The target is 4,5-dioxygenase from Pseudomonadota.

Target sequence: MSSSYSFPNVHQAYHAHVYYEADTEAQADIIYQAAAASSLPIDLGRFHRKCVGPHPKWSFQIAFDKAAFDEVMTWLEAHRSDLTVFLHGVTGDDYIDHTDHVGWMGSPVELNLAMFKPKQ

Starting minibinder: QELSEEELEELYQQILPIIRRRARRIARERGVSRRRAFRRAADELIDELTDEQLQAFNRFYRGV

The predicted pose of the binder on its target:
Amino acid sequence: MSSSYSFPNVHQAYHAHVYYEADTEAQADIIYQAAAASSLPIDLGRFHRKCVGPHPKWSFQIAFDKAAFDEVMTWLEAHRSDLTVFLHGVTGDDYIDHTDHVGWMGSPVELNLAMFKPKQ
Amino acid sequence: QELSEEELEELYQQILPIIRRRARRIARERGVSRRRAFRRAADELIDELTDEQLQAFNRFYRGV
């Protein structure tokens, strides 16, 4: 299914997280190396082997701006294989960014959102 | 024994200055904004954290 455009380009900045686990780490590394070798106008994070922040799987981050949106989204669909990609806007409101301003390629997963709730 | 929220917050307060120092270095070396440098510094530091430090990081780091 190629209907990736339910996540419209309405924000100024974005993060994409490519998800993997120990048994899909090798596939994820291929994607990571391709991103690192690309000329995409992105900030490529580290290749983590631990669950970071709200992410329930291992991941690496691709950060990009509005101007790069179409190029990065097309690249991700072409390269992700069968790995899940979690996408979100970066607007200054972490909770809304991870609940309302979200998109998915592949099978969505449940995020760990407790850290975004206000302290009592 | 599990760490309390107060112990996790104390650990995070120890991590935060390290992130800030690394972010200043990144901003200087790569010519990126302070906000982007901070996020990059935090991301790089993750690989150096102990399990308890990561737990604190995941509880308190907001990513902005």

Every statement about binding here comes from a prediction, with structures and outcomes alike computed rather than measured.

## Variant 1: R36K

R36K, in the binder's second helix, leaves predicted affinity about the same. The arginine rests against target D43 and forms a salt bridge with it. Lysine keeps the positive charge and the contact but loses the bridge, which suggests that this ion pair contributes little. The starting design remains the incumbent, the best design so far.

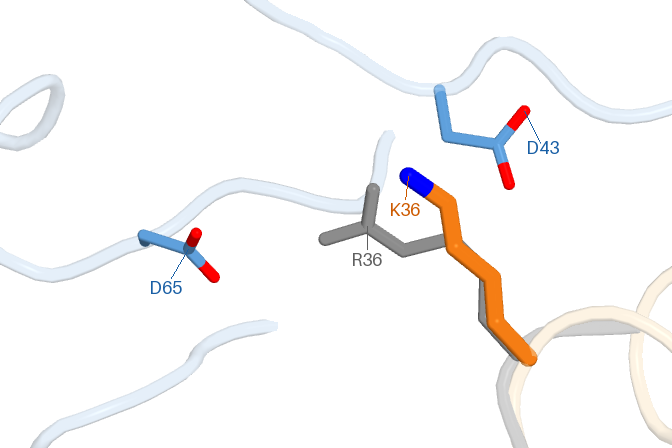
R36K beside target D43 and D65, with the old side chain gray, the new one orange and target residues blue, as in all the close-ups. In every panel, a dashed line is a polar contact in that particular model; the text follows the consensus of the predictions, so the two can differ.

## Variant 2: D43P

With D43P in helix 2, the binder is predicted to bind far worse. Its aspartate lies against target R46 and hydrogen-bonds to both the R46 backbone and target H48. Proline cannot make those side-chain bonds and tends to distort a helix. Either effect could be responsible, since the variant cannot be placed reliably on the target. The aspartate stays.

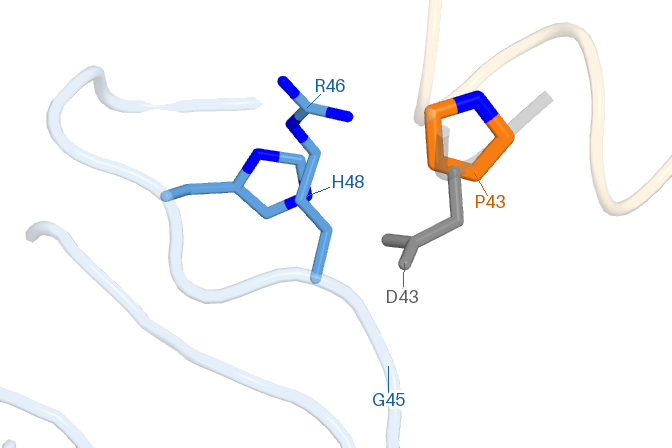
Binder D43P with target G45, R46 and H48.

## Variant 3: D47F

One turn along the same helix, D47F sharply decreases predicted affinity. Binder D47 forms a salt bridge with target R46 and a hydrogen bond with target H48. A phenyl ring offers neither a charge nor a comparable hydrogen-bonding group, a likely reason why no dependable binding geometry emerges. The mutation is dropped.

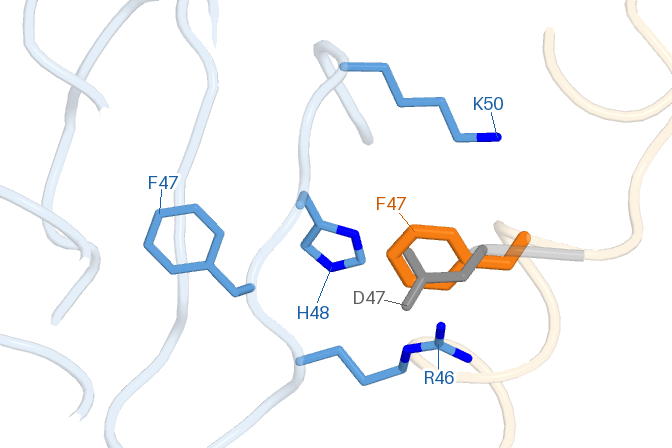
D47F with target R46, F47, H48 and K50.

## Variant 4: D47H

The D47H variant also ranks far below the incumbent and is set aside. Histidine can form hydrogen bonds, but it is larger than aspartate and has no negative charge to pair with target R46. Its own contacts are uncertain, yet the result suggests that polarity alone does not replace the carboxylate.

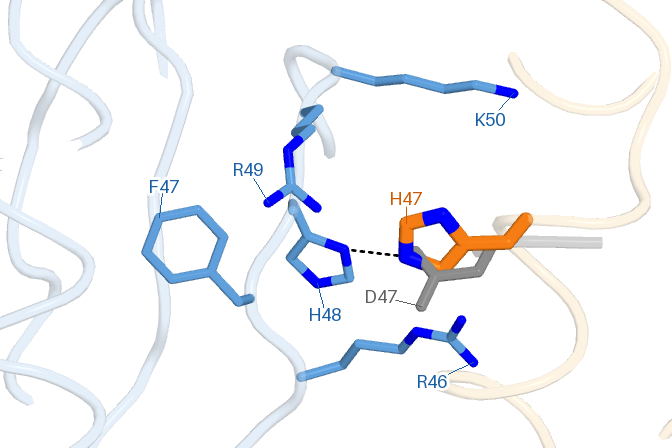
D47H with target R46, F47, H48, R49 and K50.

## Variant 5: D47V

A design carrying D47V is expected to be a much weaker binder. Valine is close to aspartate in size, so excess bulk is an unlikely cause. It cannot reproduce the polar bonds to target R46 and H48, and its branching near the backbone is not ideal for a helix. The modelled complex is unreliable, and the binder keeps D47.

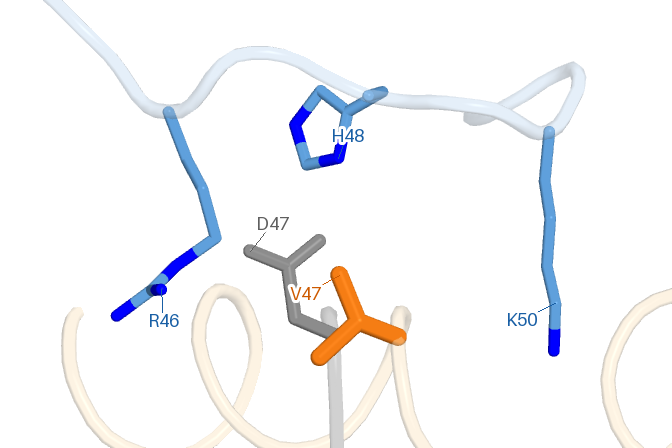
D47V with target R46, H48 and K50.

## Variant 6: V64F

At the binder's C-terminus, V64F ranks about level with the incumbent. The valine, at the end of a loop, makes no consistent contact, whereas phenylalanine settles against target V52, G53, P54, M115 and F116, a largely nonpolar patch suited to an aromatic ring.

Elsewhere, binder R30 replaces R36 as the salt-bridge partner of target D43, and binder R22 approaches the like-charged target R46. That repulsion may offset the new packing, though the effects cannot be separated. Added contacts do not guarantee a better prediction, and V64F is not retained.

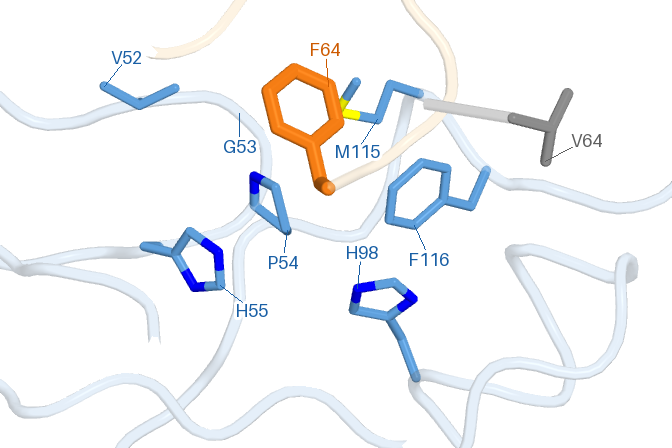
V64F with target V52, G53, P54, H55, H98, M115 and F116, the old binder superimposed on the new pose.

## Variant 7: V64H

Predicted affinity falls steeply with V64H. The original valine has no lasting interaction to lose, and the variant's position on the target is unresolved, so contacts do not explain the drop. A polar ring may suit the nearby nonpolar patch less well than valine or phenylalanine does, but this is conjecture. The incumbent stands.

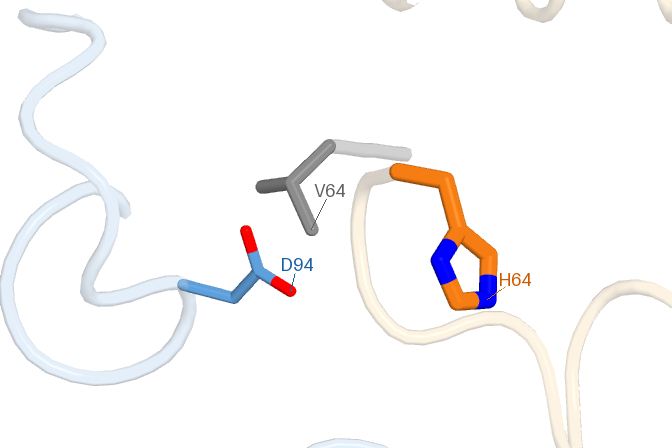
V64H near target D94, with the variant superimposed on the earlier design's pose.

## Variant 8: E44A

E44A, in binder helix 2, is predicted to bind about as well as the incumbent. Glutamate lies against target R46, which alanine only grazes. Meanwhile binder R39 gains a salt bridge to target D43, and binder E9 loses one to target K119. The glutamate side chain appears dispensable despite its positively charged neighbour, but the mutation is not adopted.

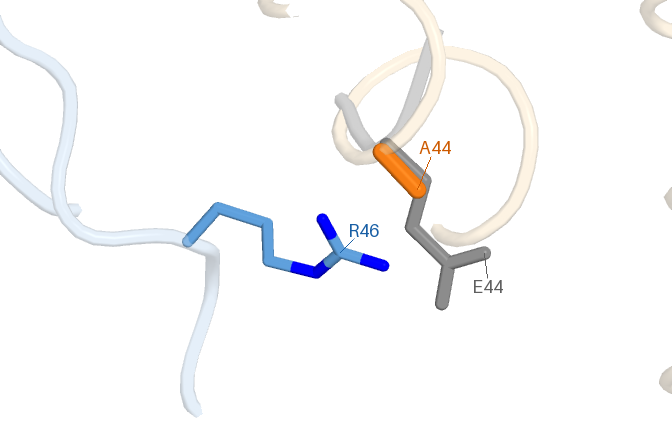
E44A beside target R46.

## Variant 9: E44D

Shortening the same side chain with E44D makes no appreciable difference to predicted affinity. Aspartate preserves both the negative charge and the contact with target R46. The bridge from binder E9 to target K119 again disappears without evident cost, suggesting a minor role for it. The starting design is still the incumbent.

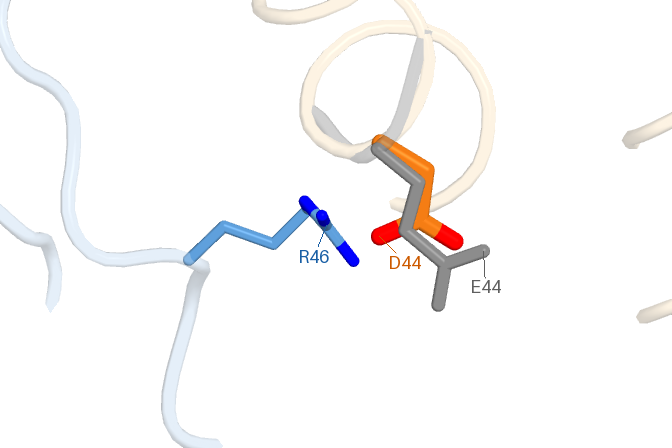
E44D beside target R46.

## Variant 10: I46V

With I46V in helix 2, the design is predicted to bind better. Like isoleucine, valine nestles against target H48, K50 and V52, and its backbone hydrogen-bonds to K50. Elsewhere, the salt bridge from binder R36 to target D43 is lost.

These contacts do not account for the gain. One possibility is that a side chain shorter by one carbon fits the same space more comfortably. The I46V design becomes the incumbent.

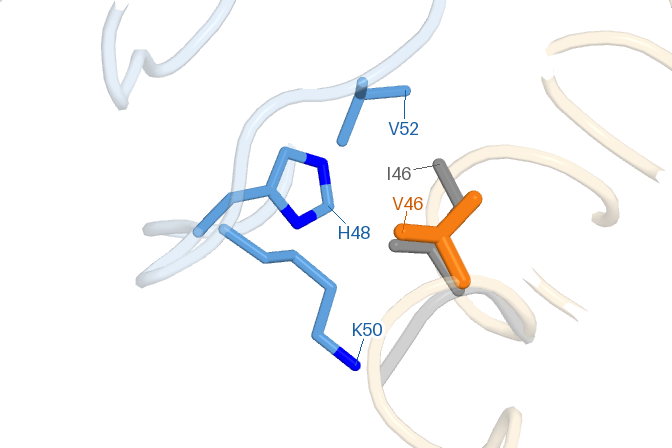
Binder I46V with target H48, K50 and V52.

## Variant 11: N58D

Adding N58D, in helix 3, to the new incumbent greatly decreases predicted affinity. Binder N58 touches target V52 and hydrogen-bonds to the backbone of target C51 and G53. Aspartate has almost the same shape, but lacks the amide's hydrogen-bond donor and brings a charge that backbone carbonyls would disfavor. This may be why the variant finds no convincing placement. N58 is kept.

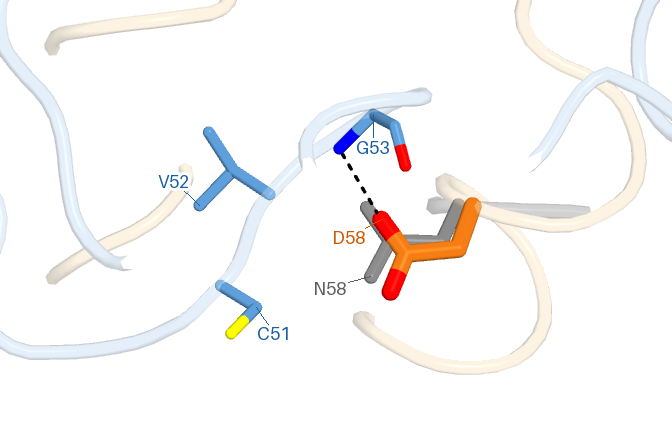
N58D with target C51, V52 and G53.

## Variant 12: D43R

The binder mutation D43R ranks far lower and is discarded. In the incumbent, the short aspartate hydrogen-bonds to target H48 and the backbone of target R46. Arginine is long, donates hydrogen bonds rather than accepting them, and would bring positive charge near target R46. No trustworthy complex results. Taken with D43P, this points to a need for the aspartate's bonds, since arginine is normally comfortable in a helix.

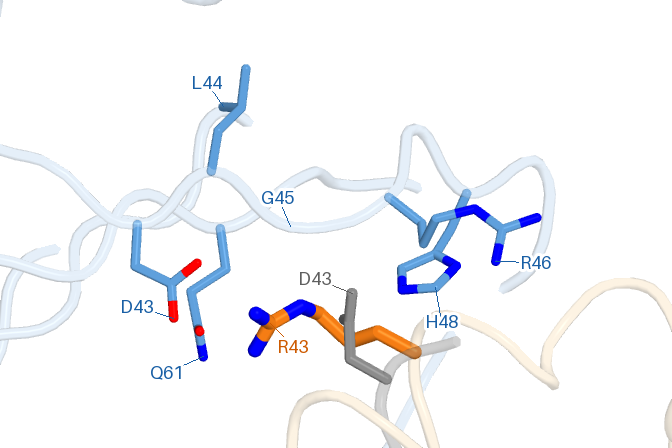
Binder D43R, superimposed on the earlier design's pose, with target D43, L44, G45, R46, H48 and Q61.

## Variant 13: D47L

D47L is expected to give a far weaker binder than the incumbent. Leucine favors helices and branches at the same carbon as aspartate, but it cannot form the salt bridge to target R46 or the hydrogen bond to target H48. Although its binding mode is undetermined, the loss of polar bonds is a more plausible cause than helix strain. D47 remains.

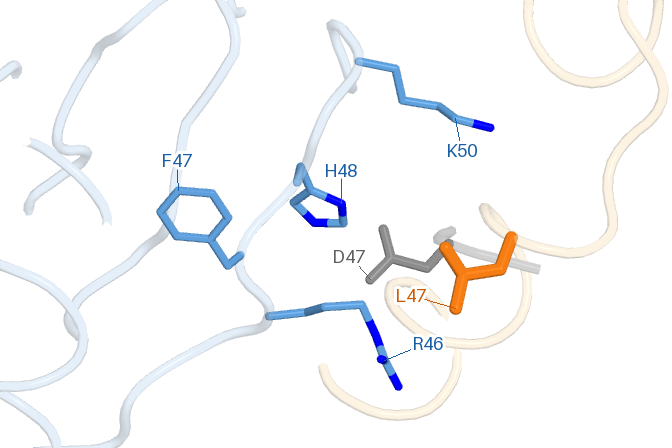
D47L with target R46, F47, H48 and K50.

## Variant 14: E44F

The E44F variant is predicted to bind worse. In the present incumbent, binder E44 both leans on target R46 and hydrogen-bonds to it through the binder backbone. Phenylalanine keeps the packing but loses that bond. Since alanine and aspartate are tolerated in the starting design, the ring's bulk may be the problem, perhaps by shifting R46 relative to the helix. E44F is not carried forward.

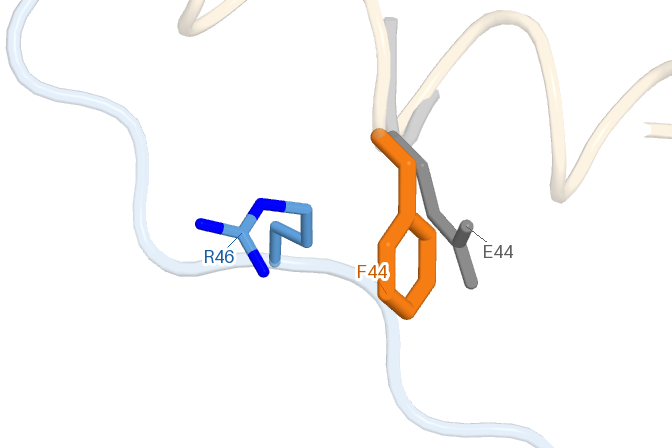
E44F beside target R46.

## Variant 15: D47Y

Predicted affinity decreases with D47Y. Tyrosine lies against target R46, H48 and K50, keeps a hydrogen bond to H48 and adds one to the backbone of target R49, but the salt bridge to R46 is gone. Other contacts shift too: binder E44 and V46 lose their packing against target R46 and H48 respectively, binder D43 gains packing against H48, and binder R36 switches its salt bridge from target D65 to target D43.

Tyrosine's hydrogen bonds may explain why the penalty is milder than for the other replacements here. All of them lack the negative charge, however, and none matches aspartate. The incumbent is unchanged.

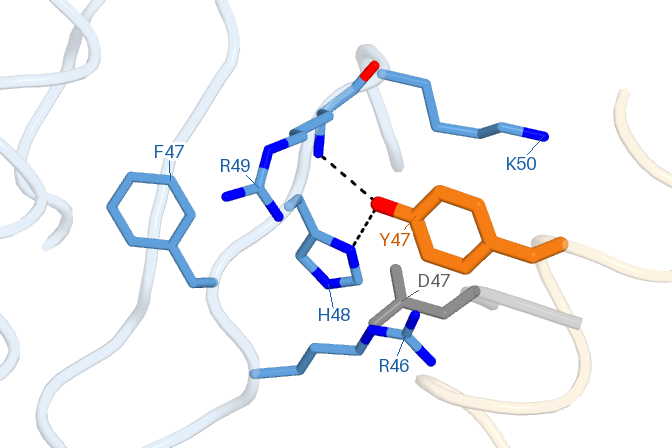
D47Y with target R46, F47, H48, R49 and K50.

## Variant 16: R62D

Reversing a charge in the binder's C-terminal loop with R62D leaves the ranking essentially where it is. Both residues touch target F116, and the aspartate also sits near the like-charged target D94. A loop may have enough freedom and exposure to water to soften that repulsion. With no predicted gain, R62 stays.

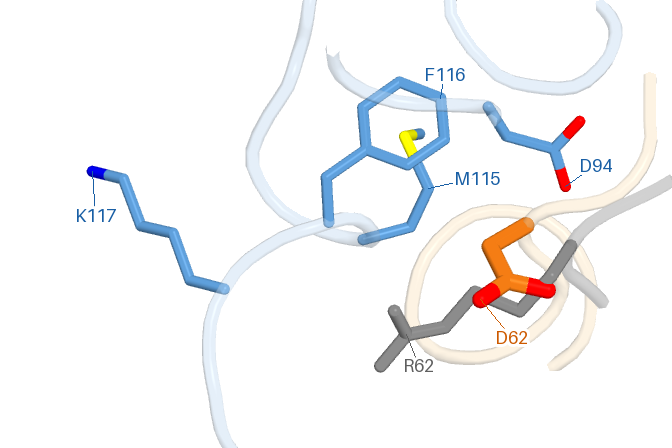
R62D with target D94, M115, F116 and K117.

## Variant 17: Y61V

Y61V, in the same loop, is expected to make a stronger binder. Tyrosine and valine each only brush target M115, and the new contacts appear three residues away: binder V64 now rests on target V52 and hydrogen-bonds through its backbone to target H55. The effect seems indirect, with the smaller side chain perhaps letting the tail settle onto the target. Y61V joins I46V in the incumbent.

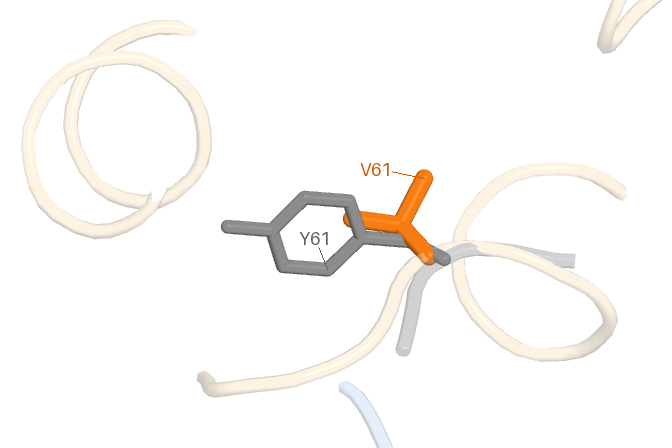
Y61V, with no target residue close enough to be drawn.

## What the predictions favor

The best design overall carries I46V and Y61V. It ranks far higher than the starting design, and its interface is predicted with confidence.

Final sequence: QELSEEELEELYQQILPIIRRRARRIARERGVSRRRAFRRAADELVDELTDEQLQAFNRFVRGV

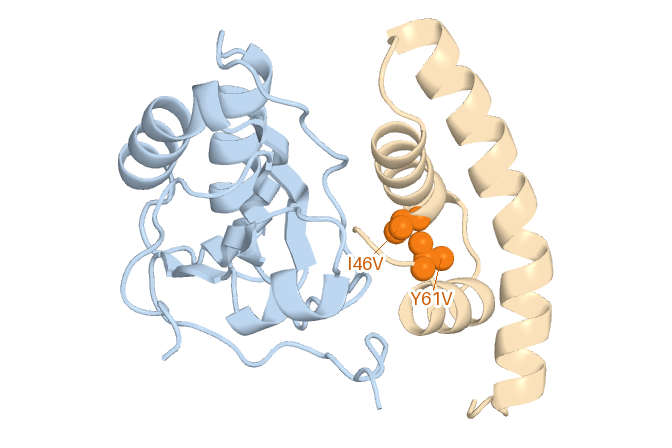
The whole final complex, with the target pale blue, the binder pale orange and the side chains that differ from the start as orange spheres.

The predictions favor a binder that matches the polar groups of the target loop from R46 to G53. Three binder residues appear to carry this recognition. D43 supplies a short acidic side chain for target H48 and the R46 backbone, D47 pairs its charge with target R46 while bonding to H48, and N58 offers a neutral amide to the backbone of target C51 and G53. Every replacement tried at these positions lowers predicted affinity, usually by a wide margin.

Around them, compact nonpolar side chains are favored. Valine outranks isoleucine at binder position 46, against target H48, K50 and V52, and outranks tyrosine at position 61, where it seems to help binder V64 reach the target. Binder positions 36, 44 and 62 are more forgiving, accepting lysine, alanine or aspartate, and aspartate respectively, without predicted benefit. Phenylalanine at position 64 likewise adds contact but no advantage.

The changes to avoid in the binder, according to these predictions, are proline or arginine at 43, loss of the carboxylate at 47, an acid in place of the amide at 58, a bulky ring at 44 and histidine at 64.